Side-chain substitutions in a nanobody designed against a bacterial EthD family reductase

The target, an EthD family reductase, has the sequence MATTVVLYDRPDDPEKFDEYYFRVHVPLAGRIPGLTRFVVSDGPVSTTGSTPYHLVAELAFDSAEAMRAGMSSPEGIAATEDVANFAQGVTILTFDERVIQRPTDQSRTE

The starting nanobody, numbered sequentially along its chain, is QVQLAESGGGLVQAGGSLRLSCAASGRTDSIFYMGWFRQAPGKERDFVAGINVDDGSTYYADSVKGRFTITRDNYKNTLYLQMDSLKPEDTAVYYCKGGVEIGPLFAFIFVWGQGTLVTVSS

Co-folded model of the target and the binder:
């Protein structure tokens, strides 16, 4: 499972950012083929670092290959291009996921 | 790391044709996408046509379908836009764009050419 995390810096006008992001950008990004999860931070983002973040998005795919196919599609190109229309700074993190089984999970009885 | 250079713009009468070229140089093996965009005076930059380098799939804006043809010479790393049946509303600066893979897990950036002016007179 592969995941993209997008960290948006605090913009000069947060209300304008939110209006555009949810009205225009979210529908564009939601069209990316192969998305299995699309999650956006709800309300303020807290950080202990020096960079204030305004909004965090998570986009998941079944594999690195699915992520490449989705992000290189016309829909993926359009969504990535649209970031310049509303964001003043962005950091993108991509990684493979490792699922950590919790100690209380009953699947351990086997 | 990747540079793009457009050519082939000019003045043409309505109904005429032009062919635009975009030569890619540098680390061209990292290019996964190429496309054409245009910007008319006082307007935002609009998508015209694109090609996925991996599988050769092509995509067109509705306003140019059937009139414009995008092709790529993989050997020369050159993107072409054949523009037929040109209209005054096609007047714009045309930009070449490349999607360039820069790291593992499909980290990429976009790069742009400098643009070439196309003027279509009525």
């Amino acid at each position: 499972m592969a995941t993209t995390v997008v960290l948006y810096d605090r913009p000069d006008d947060p209300e304008k950012f939110d209006e555009y992001y949810f009205r225009v950008h979210v529908p564009l990004a939601g069209r990316i083929p192969g998305l299995t999860r699309f999650v956006v931070s709800d309300g303020p983002v807290s950080t202990t670092g020096s960079t204030p973040y305004h909004l965090v998005a998570e986009l998941a795919f079944d594999s690195a290959e699915a992520m490449r196919a989705g992000m290189s599609s016309p829909e993926g190109i359009a969504a990535t291009e649209d970031v310049a229309n509303f964001a003043q700074g962005v950091t993108i993190l991509t990684f493979d996921e490792r699922v950590i089984q919790r100690p209380t999970d009953q699947s351990r009885t086997e | 790391q990747v540079q793009l250079a457009e050519s082939g713009g000019g003045l043409v009468q309505a109904g005429g044709s032009l062919r635009l070229s975009c030569a890619a140089s540098g680390r061209t093996d990292s290019i996964f996408y190429m496309g054409w965009f245009r910007q008319a005076p006082g307007k935002e930059r609009d998508f015209v046509a694109g090609i996925n380098v991996d599988d050769g799939s092509t995509y067109y804006a509705d306003s140019v379908k059937g009139r414009f043809t995008i092709t790529r010479d993989n050997y020369k790393n050159t993107l072409y836009l054949q523009m037929d049946s040109l209209k005054p509303e096609d007047t714009a600066v045309y930009y070449c764009k490349g999607g360039v893979e820069i790291g593992p897990l499909f980290a990429f950036i976009f790069v742009w050419g400098q643009g070439t002016l196309v003027t279509v007179s009525s």

All complexes described here are modelled, and the binding outcomes are predictions drawn from them, not measurements.

The first candidate carries p.Phe110Gln in CDR3, where the binder's phenylalanine rests against target Ile77, Thr80 and Glu81. After this mutation, the binder is predicted to show a large loss in affinity relative to the parent, meaning the best design so far. No reliable bound arrangement emerges. A polar amide probably substitutes poorly for a ring covering the nonpolar parts of these helical residues.

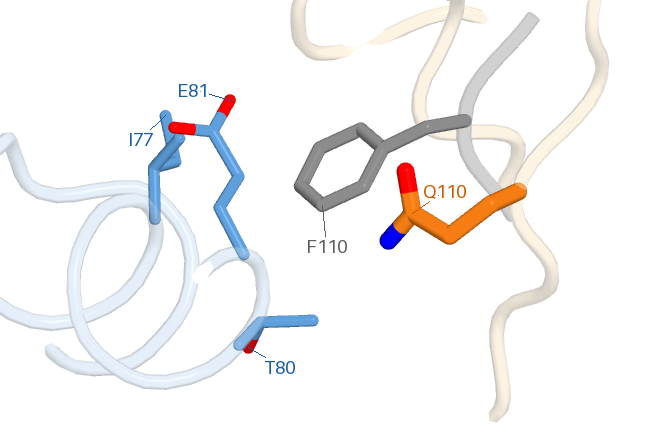
The p.Phe110Gln site with target Ile77, Thr80 and Glu81, showing the old side chain in gray, the new in orange and target residues in blue. These views use one predicted model apiece and draw its polar contacts as dashes; the text counts only contacts that most of the models share.

The second candidate combines p.Tyr33Trp in CDR1 with p.Lys97Arg in CDR3. The tyrosine contacts target Ile77, while the lysine lies against target Glu81 and forms a salt bridge with it. In predicted binding, the advantage goes to the candidate by a wide margin, and it becomes the parent. Both new residues keep these contacts, and binder Phe108 now reaches target Met71. The broader indole may cover the isoleucine better, and the guanidinium may pair better with the carboxylate, but their contributions cannot be separated.

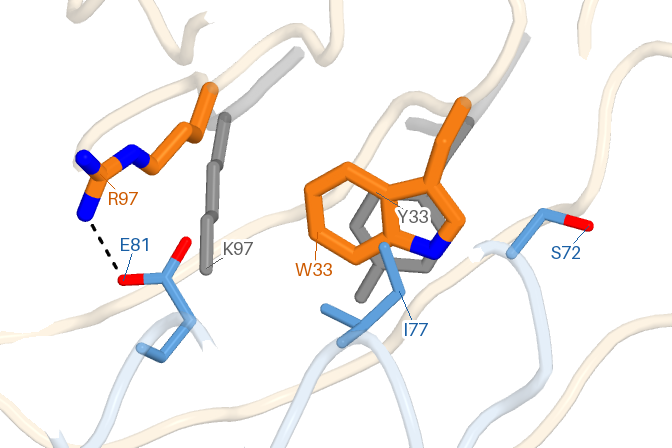
The p.Tyr33Trp and p.Lys97Arg sites with target Ser72, Ile77 and Glu81.

The mutation p.Phe106Trp enlarges a CDR3 ring seated against target Arg68, Met71 and Ser72. Relative to the parent, it greatly weakens the predicted association. The binder cannot be placed with confidence, which suggests that this site does not accommodate the larger ring.

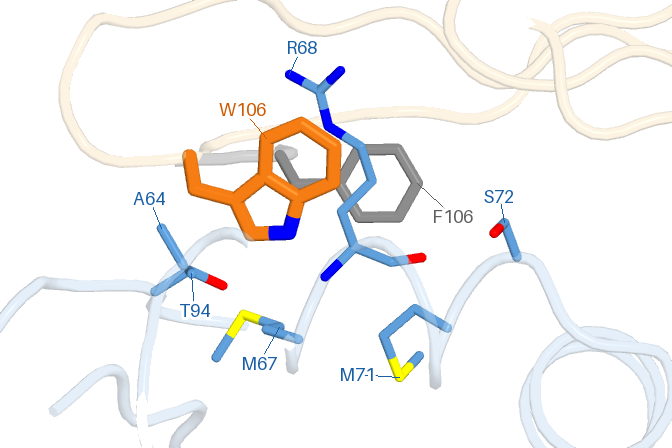
The p.Phe106Trp site with target Met67, Arg68, Met71 and Ser72.

Another candidate pairs p.Leu105Gly with p.Phe106Ile. Besides the phenylalanine's helix contacts, this involves a CDR3 leucine that lies on target strand residues Thr94 and Phe95 and hydrogen-bonds to Thr94 through its backbone. The modelled grip on the target loosens sharply, and no dependable pose remains. Glycine removes a side chain and frees the loop, while isoleucine replaces a flat ring with a branched group; either could be responsible.

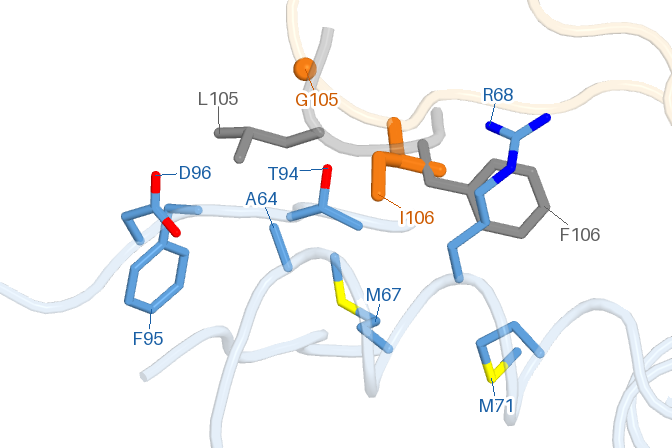
The p.Leu105Gly and p.Phe106Ile candidate laid onto the parent's pose, with target Arg68, Met71, Thr94 and Phe95.

The next mutations are p.Asp54Trp, at a CDR2 aspartate that forms a salt bridge with target Arg68, and p.Phe108Leu, at a CDR3 ring contacting target Met71 and Thr80. With both present, affinity is expected to fall steeply. The position of the binder becomes uncertain. Losing a charge partner for the arginine and shrinking a hydrophobic contact are both plausible causes.

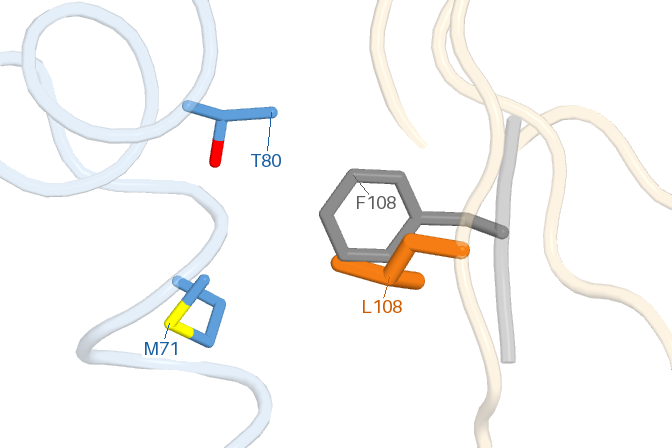
The p.Phe108Leu site with target Met71 and Thr80.

In the following candidate, p.Tyr59Trp alters the CDR2 contact with target Pro74, and p.Arg97Asn replaces the partner of target Glu81. Applied to the parent, the pair disfavors predicted binding. The tryptophan touches target Ser73 as well as Pro74, and binder framework residue Trp112 meets Glu81, but the asparagine makes no persistent contact. The lost salt bridge may outweigh the added packing, although neither mutation is tested alone.

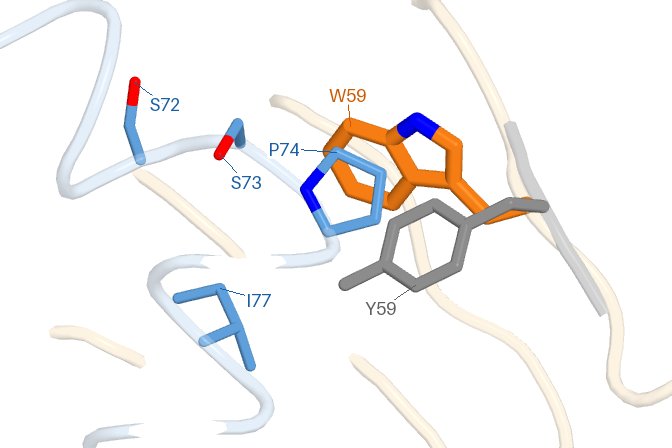
The p.Tyr59Trp site with target Ser72, Ser73, Pro74 and Ile77.

The pair p.Leu105Asn and p.Phe110Leu changes the leucine on target Thr94 and Phe95 and the ring on target Ile77, Thr80 and Glu81. After these mutations, the binder is predicted to gain affinity, and the candidate becomes the parent. Binder Asn105 preserves the strand packing and backbone hydrogen bond, while Leu110 keeps Thr80 and Glu81 but gives up Ile77. Binder Arg97 retains its salt bridge without packing on Glu81, and Phe106 leaves target Ser72. These contacts do not explain the gain.

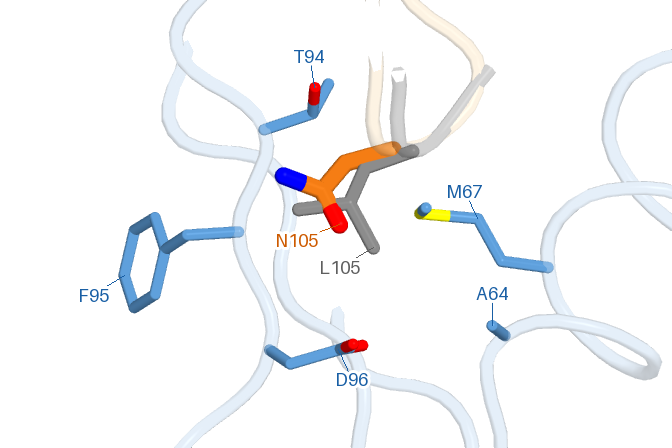
The p.Leu105Asn site with target Thr94, Phe95 and Asp96.

Next, p.Phe108Leu is tested alone, replacing the ring that spans target Met71 and Thr80. The computed binding comparison strongly favors the parent. The candidate finds no convincing pose, so this mutation is damaging even with binder Asp54 intact. Leucine probably lacks the reach and flat surface to cover both target residues.

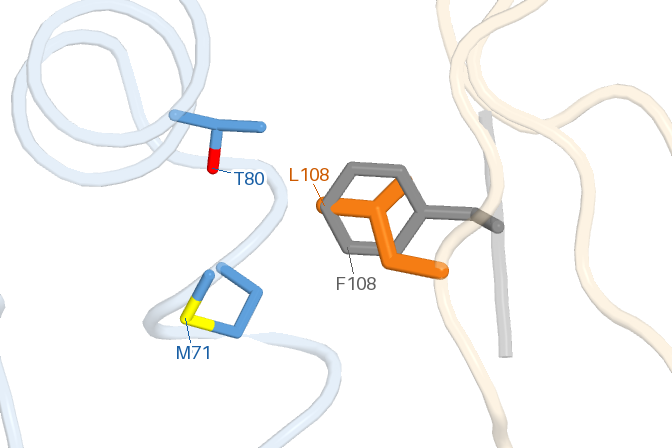
The single p.Phe108Leu mutation with target Met71 and Thr80.

The mutation p.Ala107Leu extends a CDR3 side chain that only grazes target Thr94. Relative to the parent, it strengthens the predicted association and is carried forward. The leucine packs against target Ile92, binder Pro104 gains a backbone hydrogen bond to Thr94, and binder Phe106 regains target Ser72, although binder Asn52 loses its hydrogen bond to the Ser72 backbone. The new aliphatic contact probably helps settle the loop against the strand.

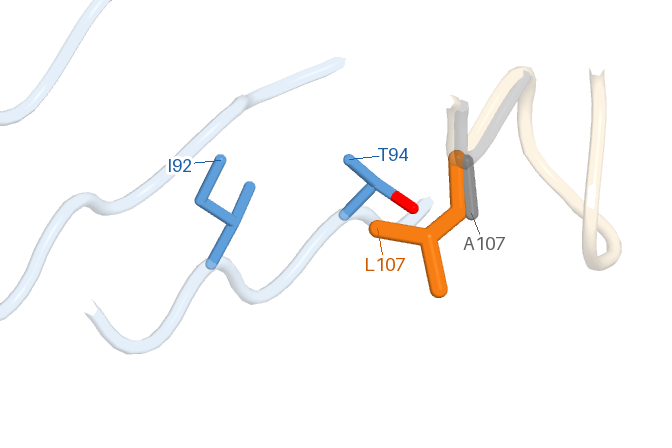
The p.Ala107Leu site with target Ile92 and Thr94.

With p.Phe106Tyr, a hydroxyl is added to the ring lying on target Arg68, Met71 and Ser72. The predicted grip loosens greatly, and the model yields no trustworthy complex. Sensitivity to so small an addition suggests a close-fitting site with no room or hydrogen-bond partner for the hydroxyl.

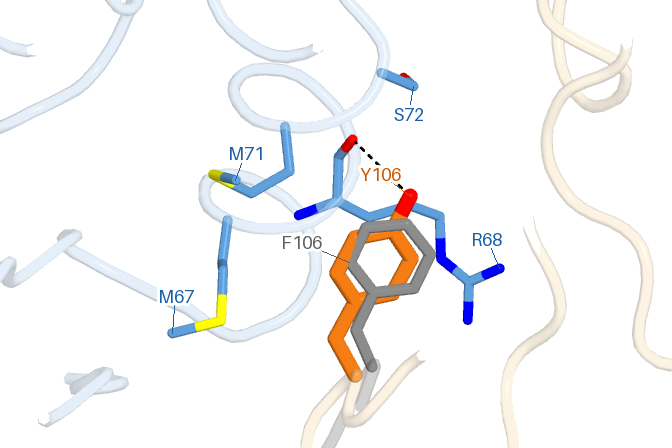
The p.Phe106Tyr site with target Met67, Arg68, Met71 and Ser72.

The reversions p.Asn105Leu and p.Leu110Phe replace the asparagine on target Thr94 and Phe95 and the leucine on target Thr80 and Glu81. With these changes, affinity is expected to decrease markedly. Binder Leu105 keeps the strand contacts and adds target Asp96, while Phe110 touches Ile77 and Thr80 but not Glu81. Placing a hydrocarbon beside the aspartate may be unfavorable, as may the shifted ring. The result supports the parent's pair without singling out either member.

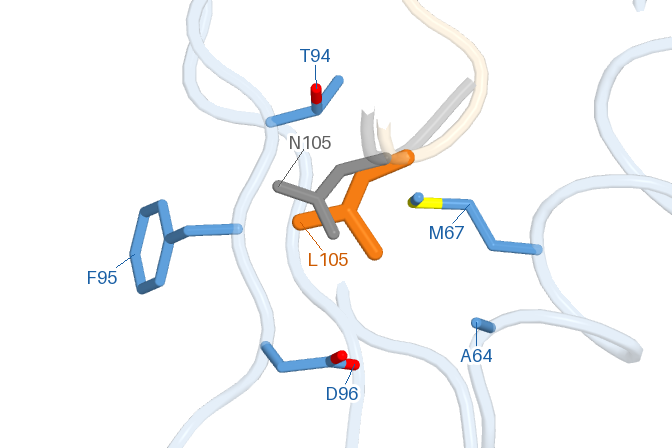
The p.Asn105Leu site with target Thr94, Phe95 and Asp96.

A further candidate joins p.Tyr59Leu, at the contact with target Pro74, to p.Pro104Ala, at a CDR3 residue whose backbone hydrogen-bonds to target Thr94. Applied to the parent, the combination strongly disfavors modelled binding. Both interactions survive, so the contacts offer no explanation. Aromatic rings often pack well on proline, and a proline stiffens its own loop, so either substitution could carry a cost.

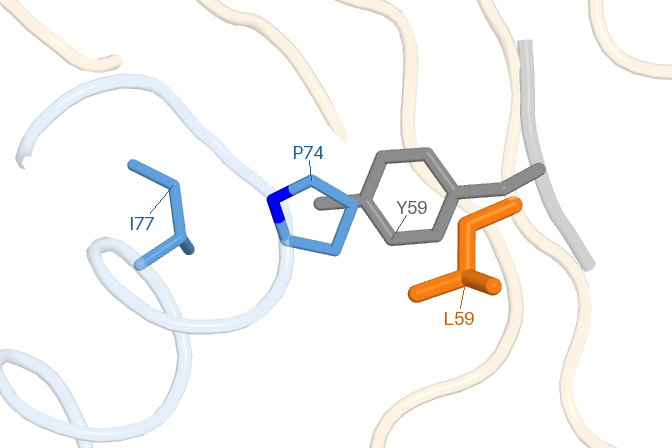
The p.Tyr59Leu site with target Pro74 and Ile77.

The mutation p.Leu107Tyr replaces the leucine resting on target Ile92. After this change, the binder is predicted to lose much affinity relative to the parent. The tyrosine only brushes Ile92 and Thr94, and binder Pro104 loses its backbone hydrogen bond. Taken with the alanine result, this suggests that a medium aliphatic group fits where a short one cannot reach and a long, rigid one disturbs the loop.

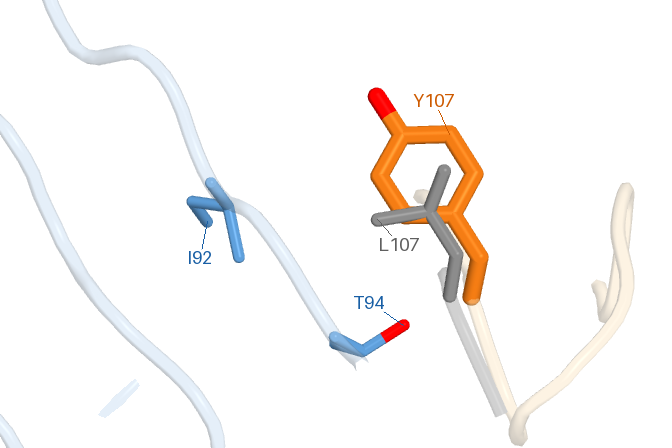
The p.Leu107Tyr site with target Ile92 and Thr94.

Together, p.Trp33Tyr and p.Phe106Met alter the rings contacting target Ile77 and target Arg68, Met71 and Ser72, respectively. In predicted binding, the parent holds a large advantage. No well-defined pose is obtained. Because earlier designs dock with Tyr33, suspicion falls on the flexible methionine, though its effect is not isolated.

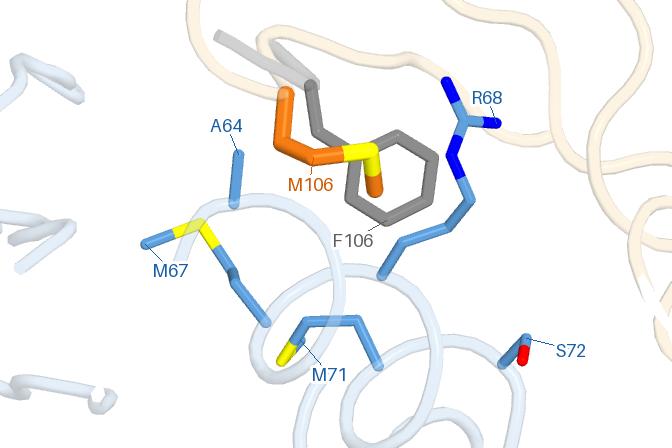
The p.Phe106Met site with target Met67, Arg68, Met71 and Ser72.

Another pairing, p.Pro104Ala with p.Leu110Val, changes the proline bonded to target Thr94 and the leucine on target Thr80 and Glu81. Relative to the parent, it greatly weakens the computed association. The backbone hydrogen bond persists, but valine scarcely reaches the helix. Binder Phe32 loses target Ile77, and binder Phe106 exchanges target Ser72 for Met67. Valine may be too short, although the proline substitution could also unsettle the interface.

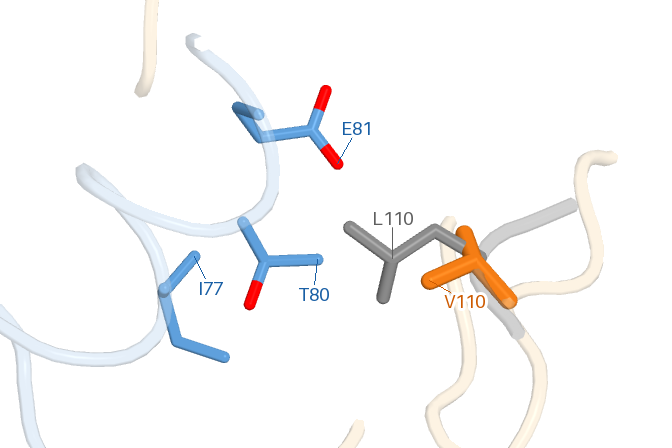
The p.Leu110Val site with target Ile77, Thr80 and Glu81.

The combination of p.Tyr59Leu and p.Phe106Tyr affects the contact with target Pro74 and that with target Arg68, Met71 and Ser72. The modelled grip loosens substantially, leaving no credible bound arrangement. Since p.Phe106Tyr does this alone, little can be inferred about position 59.

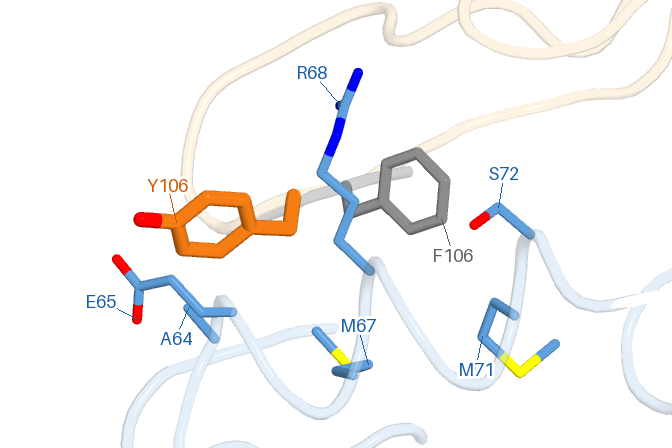
The p.Phe106Tyr site in the double mutant, with target Met67, Arg68, Met71 and Ser72.

The reversions p.Trp33Tyr and p.Arg97Lys replace the tryptophan on target Ile77 and the arginine paired with target Glu81. With both in place, affinity is expected to decrease. Tyrosine still touches Ile77, and lysine keeps the salt bridge while also packing on Glu81. The contacts alone do not account for the loss, but it agrees with the earlier preference for tryptophan and arginine together.

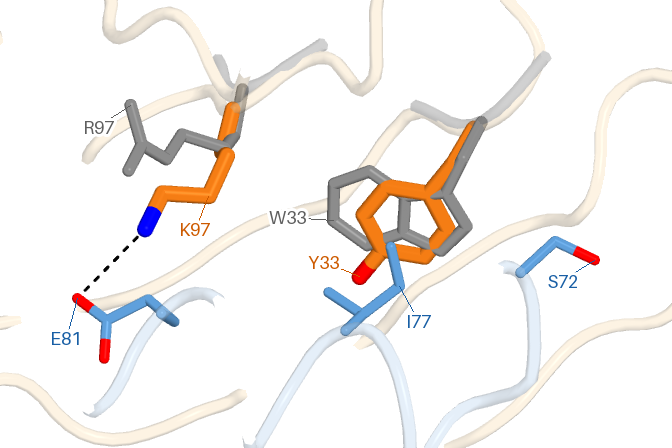
The p.Trp33Tyr and p.Arg97Lys sites with target Ser72, Ile77 and Glu81.

The best design overall carries p.Tyr33Trp, p.Lys97Arg, p.Leu105Asn, p.Ala107Leu and p.Phe110Leu. It has a confidently modelled interface and is predicted to bind far better than the starting nanobody. Its sequence is QVQLAESGGGLVQAGGSLRLSCAASGRTDSIFWMGWFRQAPGKERDFVAGINVDDGSTYYADSVKGRFTITRDNYKNTLYLQMDSLKPEDTAVYYCRGGVEIGPNFLFILVWGQGTLVTVSS

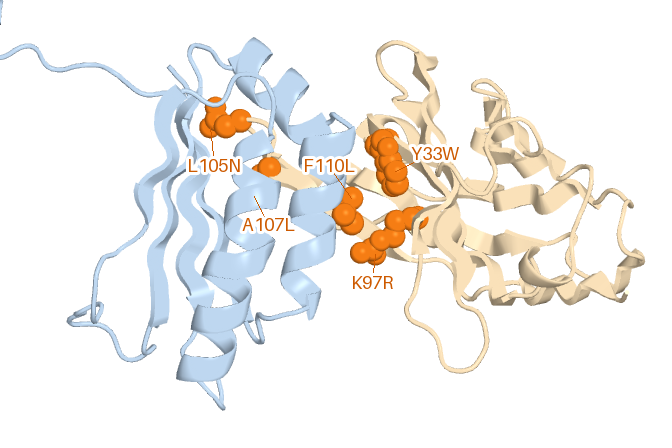
The final complex, with the target in pale blue, the binder in pale orange and side chains that differ from the start as orange spheres.

The predictions favor a binder whose CDR3 covers the target's helical surface while holding the neighboring strand. Binder positions 106 and 108 call for phenylalanine, the former against target Arg68, Met71 and Ser72 and the latter across Met71 and Thr80. At the strand, the favored residues are Leu107 against target Ile92, and Pro104 and Asn105 with backbone hydrogen bonds to target Thr94. Leu110, supported jointly with Asn105, covers target Thr80 and Glu81.

Around this core, the models favor Trp33 on target Ile77 together with Arg97 opposite target Glu81. The best design also retains binder Phe32 on target Ser72 and Ile77, Phe37 on Glu81, Tyr59 on Pro74, and the acidic Asp54 and Glu101 opposite Arg68, though none is varied alone. The clearest changes to avoid are tryptophan or tyrosine at 106, tyrosine at 107, leucine at 108 and glutamine at 110. Combinations that remove a salt bridge or replace Pro104 are also predicted to weaken binding.